# Reshaping a nanobody against thioredoxin

An exposed tryptophan sits just ahead of the active-site cysteines of thioredoxin, a small protein that reduces disulfide bonds. The surface around it was the target for the nanobody followed here. All structures and outcomes below were computed, and none was measured.

Target sequence: MSVQSIKEDAFEEEVINSSIPVLIDFWAEWCGPCKEIAPILEEISNEMENKIKIIKINIDENPNIPNQYSVQSIPTLIIFKKGQPIATKVGNAIKSELLTWIETSI

Starting nanobody: QVQLVESGGGLVQPGGSLRLSCAASGFSLSTETDYLMGWFRQAPGQGLEAVAAIELKDGTIYYADSVKGRFTISRDNSKNTLYLQMNSLRAEDTAVYYCAALRQTNGTIYLGNNYWGQGTLVTVSS

The two are predicted to dock like this:
Amino acid sequence: MSVQSIKEDAFEEEVINSSIPVLIDFWAEWCGPCKEIAPILEEISNEMENKIKIIKINIDENPNIPNQYSVQSIPTLIIFKKGQPIATKVGNAIKSELLTWIETSI
Amino acid sequence: QVQLVESGGGLVQPGGSLRLSCAASGFSLSTETDYLMGWFRQAPGQGLEAVAAIELKDGTIYYADSVKGRFTISRDNSKNTLYLQMNSLRAEDTAVYYCAALRQTNGTIYLGNNYWGQGTLVTVSS
Repeated sequence: MSVQSIKEDAFEEEVINSSIPVLIDFWAEWCGPCKEIAPILEEISNEMENKIKIIKINIDENPNIPNQYSVQSIPTLIIFKKGQPIATKVGNAIKSELLTWIETSI
Repeated sequence: QVQLVESGGGLVQPGGSLRLSCAASGFSLSTETDYLMGWFRQAPGQGLEAVAAIELKDGTIYYADSVKGRFTISRDNSKNTLYLQMNSLRAEDTAVYYCAALRQTNGTIYLGNNYWGQGTLVTVSS
């Protein structure tokens, strides 16, 4: 499953109302480290398809959600479960670190 | 107060060259080692694209694939200035070019304490 880019008007449906946990990747076009983590998230999305939904939100195009959840740096990953943020990971990471973080958070 | 002031933009024919300068004040390229400095561009109706960047700590350089081999980023710490040499210019290089200093530590770019210039227009047209 490829990581879907969403806009703020889809946030309620795609994140708040999701029946499984949602991992949000906050990123920007000018963020080199964000580009490094993106293919890793694509791999994880395929491997964990029915366990977690992974989406991305561009912070320049969608400024309100990042502000609401206090995103102060990028890349920032936030896991939502039952409409609530339950875990946050900041900065670049390798796949094994991301998998461990996801599995221990959900 | 930190200021980044770009210069060197203008109209140039395809295949031509331009050199952009970004003069920094209130910010030292030699001592502010937790920053990535770079050039970003925005064409009409497009998102912002990172073009080239240099980590001030160790000189590590990034280039977008679209400009590799044509553009060269450099700095002169004694003049507190960042440069972008743009060669073999194409119509798709037309954009406003911004100089920026982005705080970066351990693979993280912080959204606060970033500095941006006001931009310089580059137009590549026959």

Numbering runs sequentially along each chain, without an antibody scheme. The target's tryptophan, W30, initially lay against the nanobody's framework residues F40, L48 and A50 and its CDR3 residues L102, I109 and L111. Each candidate was built on, and compared with, the best design so far, called the reference.

## G107L and L111Y

Both substitutions fell in CDR3. G107 made a backbone hydrogen bond with target N92, while L111 made one with target Q72 and touched target W30, I59 and V71 through I74.

The candidate ranked far worse and was dropped. It could not be placed reliably on the target. Added bulk may have disrupted the fit, but neither substitution could be blamed alone.

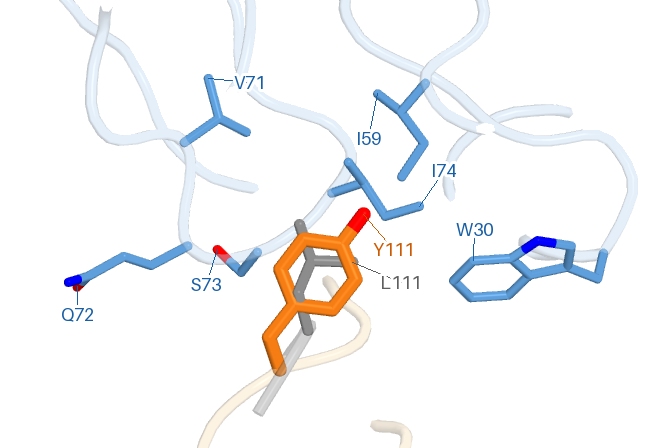
L111Y, with the old side chain gray, the new one orange, and target W30, I59 and V71 through I74 blue. Only one of the repeated predictions is pictured each time, with dashes for its possible hydrogen bonds; the text counts only contacts that most of the models share.

## T108I

T108 in CDR3 only grazed target S73, I74, V90, G91 and N92.

Predicted affinity increased, making this the reference. I108 rested on target V90 and G91, probably because replacing a hydroxyl with hydrocarbon suited that nonpolar patch. Nanobody L36 and Y62 also replaced F40 and L48 against target W30, while nanobody Y110 left target S73.

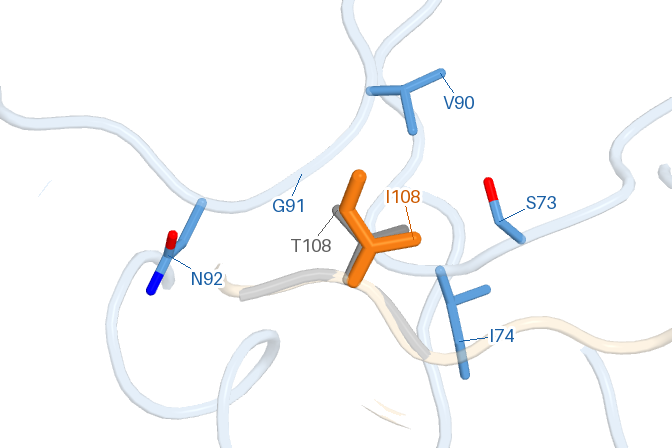
T108I beside target S73, I74, V90, G91 and N92.

## I109Y

I109 in CDR3 lay against target W30, C31 and P33, with a backbone hydrogen bond to target I74.

The substitution was expected to help and was carried forward. Tyrosine kept the same partners, and its broad ring may have covered them better. Nanobody F40 and Y110 regained their contacts, while G107 lost its bond to target N92 and L111 left target I59.

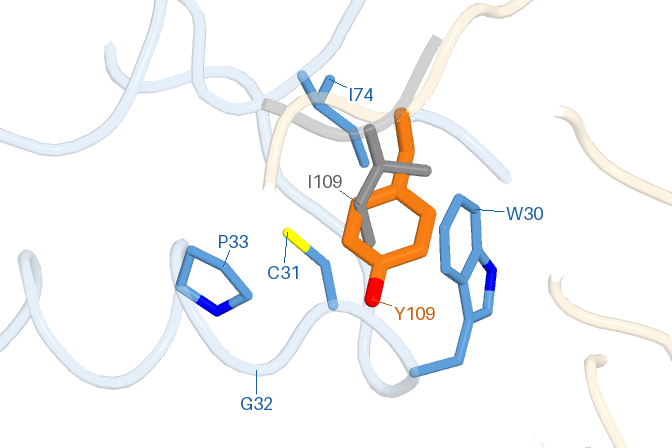
I109Y with target W30 through P33 and I74.

## L102V and Y109F

Within CDR3, L102 touched target W30, and Y109 covered target W30, C31 and P33 while bonding to I74.

Predicted affinity decreased sharply, so the reference stood. Both new residues kept those contacts, but nanobody L36 and Y62 came away from target W30. The shorter side chain, the missing hydroxyl or both may have rearranged the packing there.

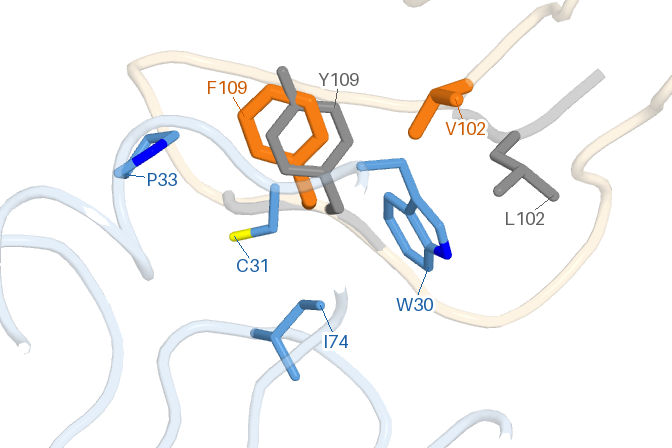
L102V and Y109F near target W30, C31, P33 and I74.

## I108Y

Here tyrosine replaced the CDR3 isoleucine resting on target V90 and G91.

This ranked far worse and was discarded. Y108 touched target S73 and G91 but not V90, and nanobody Y110 lost target S73. The ring probably fitted the V90 patch less well than a compact, branched side chain.

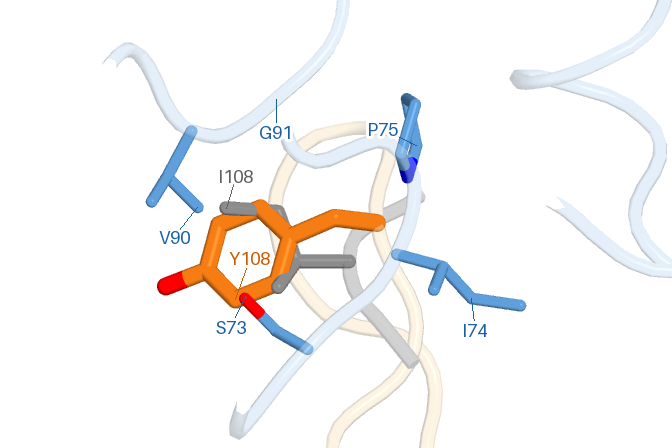
I108Y among target S73, I74, P75, V90 and G91.

## G107I

In the reference, G107 of CDR3 only brushed target P33, I74 and P75.

Isoleucine was expected to hurt greatly and was not kept. It touched target N92 and bonded to its backbone, but nanobody L36 and Y62 lost target W30. The local gain may have come at the expense of the wider fit.

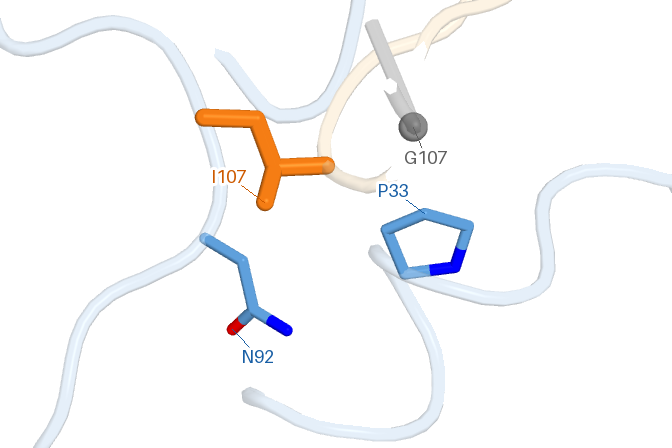
G107I near target P33 and N92.

## K57R

K57 in CDR2 had no lasting contact with the target, and arginine preserved its positive charge.

Predicted affinity decreased, and lysine stayed. R57 had no steady partner either. Nanobody L36 and Y62 left target W30 as nanobody W116 reached it, but local contacts did not explain the result.

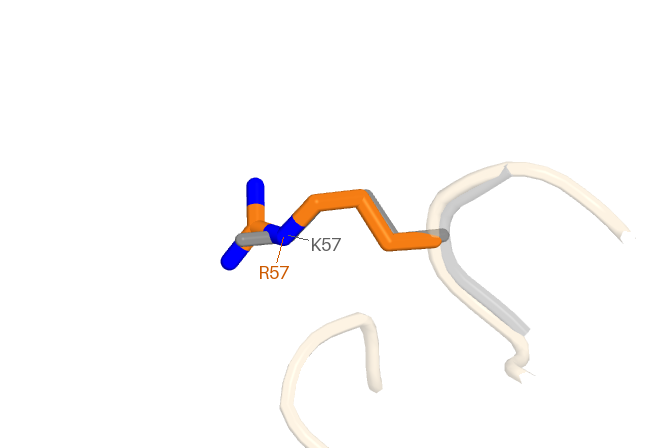
K57R, with the old nanobody laid onto the new pose and no target residue near enough to draw.

## L111N

L111 in CDR3 lay along target V71 through I74, its backbone bonded to Q72.

The candidate ranked far worse and was set aside, with no dependable binding pose. Asparagine is close to leucine in size, so its polar amide was probably a poor match for the target's valine and isoleucine.

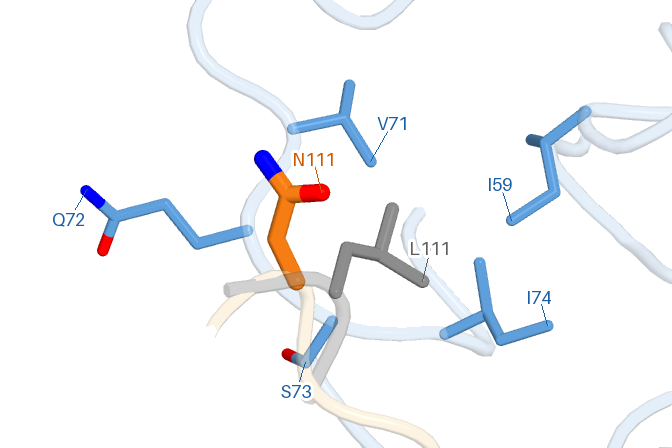
L111N with target I59 and V71 through I74.

## L36Y and G107W

L36 in CDR1 touched target W30, while G107 in CDR3 skimmed target P33, I74 and P75.

Predicted affinity decreased steeply, and neither substitution was retained. The modelled complex was too uncertain to assign contacts. Tryptophan may have crowded the loop, although its effect was not separated from that of L36Y.

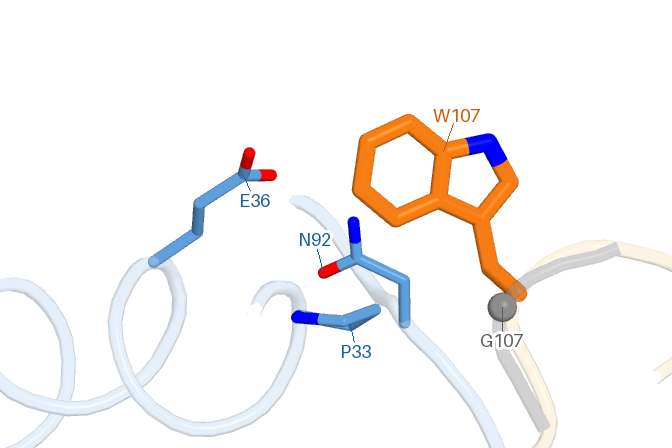
G107W near target P33, E36 and N92.

## G107M

Flexible, unbranched methionine replaced the same glycine at the edge of target P33, I74 and P75.

It ranked far worse, leaving the reference unchanged. M107 reached target P33 and nothing was lost elsewhere, so contacts did not explain the drop. The loop may have needed a backbone shape that glycine adopts most easily.

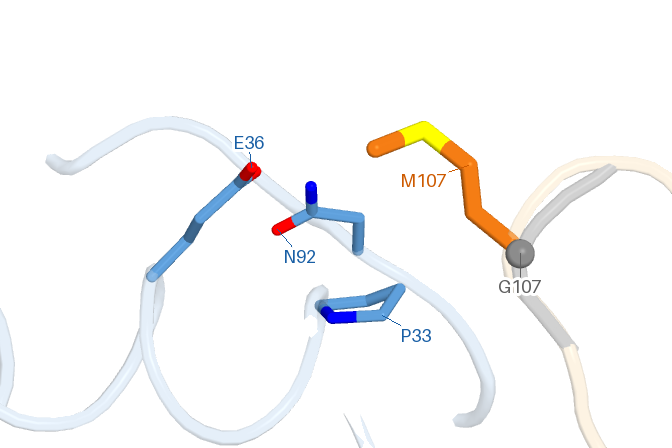
G107M beside target P33, E36 and N92.

## Y62S and Y109I

Y62 in CDR2 leaned on target E29 and W30. Y109, lying over target W30, C31 and P33, reverted to the starting isoleucine.

The pair was expected to hurt substantially and was rejected. I109 held the same contacts, but S62 had no steady partner and nanobody L36 left target W30. Losing either ring could have contributed, and isoleucine had already ranked below tyrosine at 109.

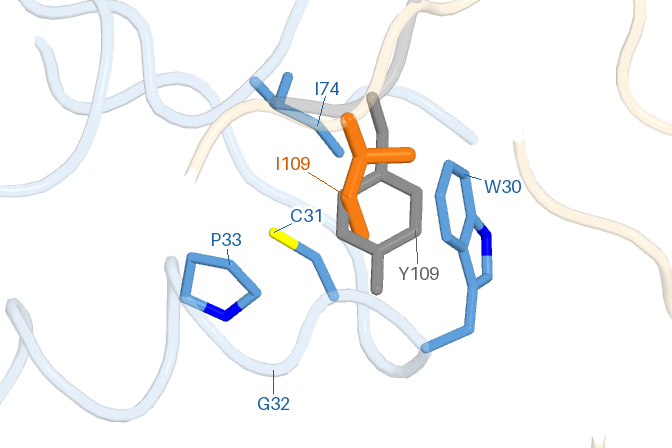
Y109I with target W30 through P33 and I74.

## G107V

Valine put a small branched side chain where G107 had scarcely met target P33, I74 and P75.

Predicted affinity decreased greatly, and glycine remained. V107 did touch target S73, I74, V90 and G91. As with isoleucine and methionine, extra contact brought no benefit, again suggesting that loop shape mattered more here.

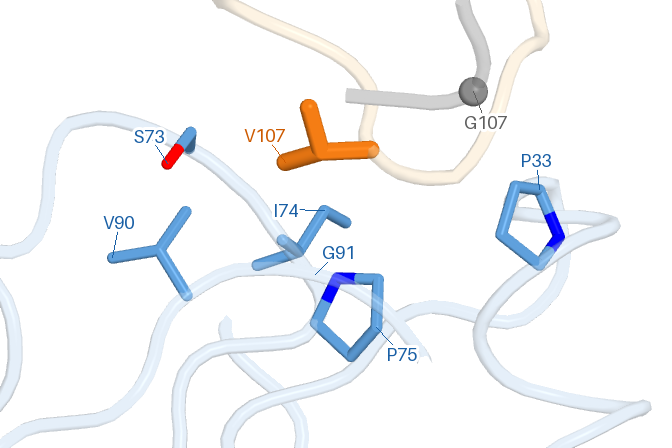
G107V among target P33, S73, I74, P75, V90 and G91.

## E32Y and Y109H

E32 in CDR1 had no consistent target partner, whereas Y109 in CDR3 covered target W30, C31 and P33.

This candidate ranked far worse and went no further. Y32 stayed unengaged and H109 kept tyrosine's contacts, but nanobody L36 and Y62 lost target W30. The smaller, more polar histidine may have supported that cluster poorly, though E32Y could also have mattered.

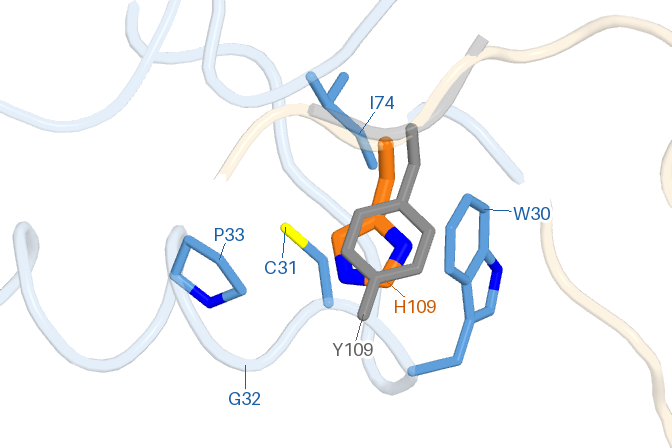
Y109H beside target W30 through P33 and I74.

## L102Y and G112N

In CDR3, L102 sat against target W30, and G112 made only glancing contact with target Q72.

Predicted affinity increased, and the candidate became the reference. Y102 stayed on target W30, while N112 settled against target Q72. Aromatic packing, the added polar contact or both could have supplied the gain.

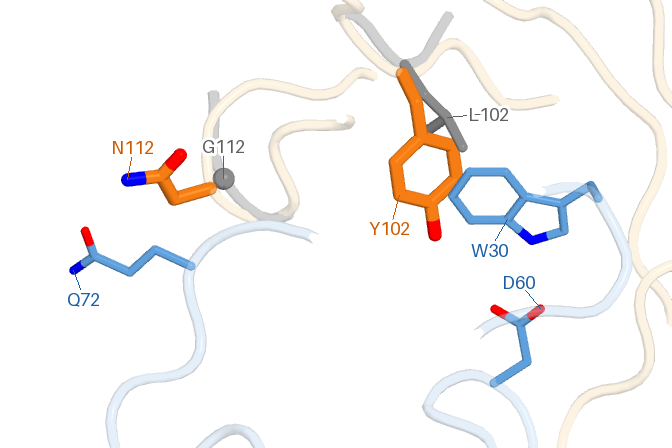
L102Y and G112N with target W30, D60 and Q72.

## Y102I and N112D

These substitutions replaced the CDR3 ring on target W30 and the amide on target Q72.

Predicted affinity was essentially unchanged, so the reference was retained. I102 still touched target W30, while D112 only grazed target Q72. Both positions seemed to allow some variation, although opposing effects could have cancelled.

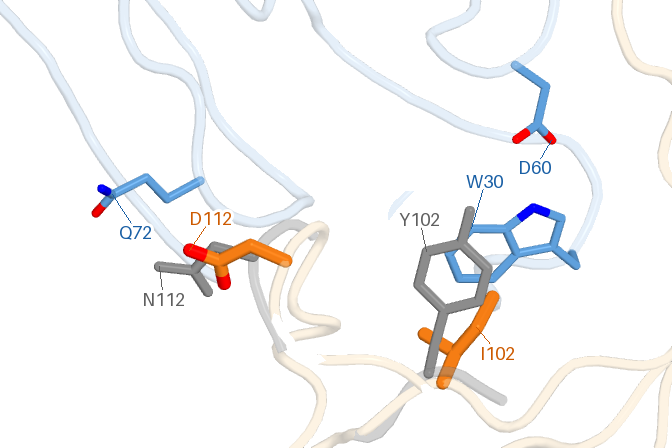
Y102I and N112D with target W30, D60 and Q72.

## Y62Q and Y109A

Y62 in CDR2 contacted target E29 and W30, and Y109 in CDR3 spanned target W30, C31 and P33.

The candidate ranked far worse and was dropped. The pose shifted, Q62 had no steady contact, and A109 lost target P33 while keeping its backbone bond to I74. Nanobody Q104 reached target G32 and P33, apparently too little to offset the lost aromatic packing.

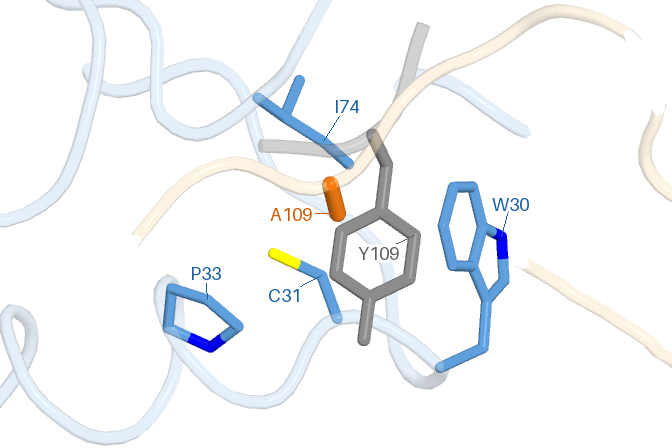
Y109A near target W30, C31, P33 and I74.

## The final design and what the target wants

The best design carried T108I, I109Y, L102Y and G112N. It ranked far better than the start, with a confidently predicted interface.

Final nanobody: QVQLVESGGGLVQPGGSLRLSCAASGFSLSTETDYLMGWFRQAPGQGLEAVAAIELKDGTIYYADSVKGRFTISRDNSKNTLYLQMNSLRAEDTAVYYCAAYRQTNGIYYLNNNYWGQGTLVTVSS

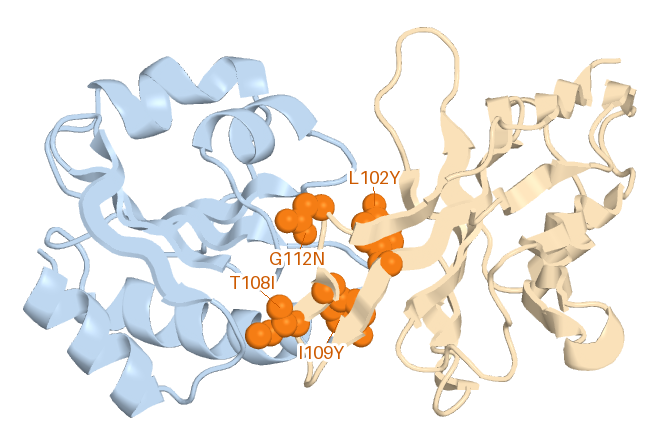
The final complex, with the target pale blue, the nanobody pale orange and side chains that differ from the start as orange spheres.

The predictions favored surrounding target W30 with aromatic and nonpolar side chains, here nanobody L36, F40, Y62, Y102 and Y109. Tyrosine outranked isoleucine at 109, while 102 and 112 appeared more tolerant. The favored CDR3 also placed isoleucine at 108 against target V90 and leucine at 111 against target V71 through I74, with backbone hydrogen bonds from 109 and 111 to target I74 and Q72, respectively.

The predictions argued against tyrosine at nanobody position 108, asparagine at 111 and arginine at 57. They also disfavored replacing Y62 or Y109, though that evidence came from paired substitutions. Most consistently, they favored keeping glycine at 107, even when a larger residue offered new contacts.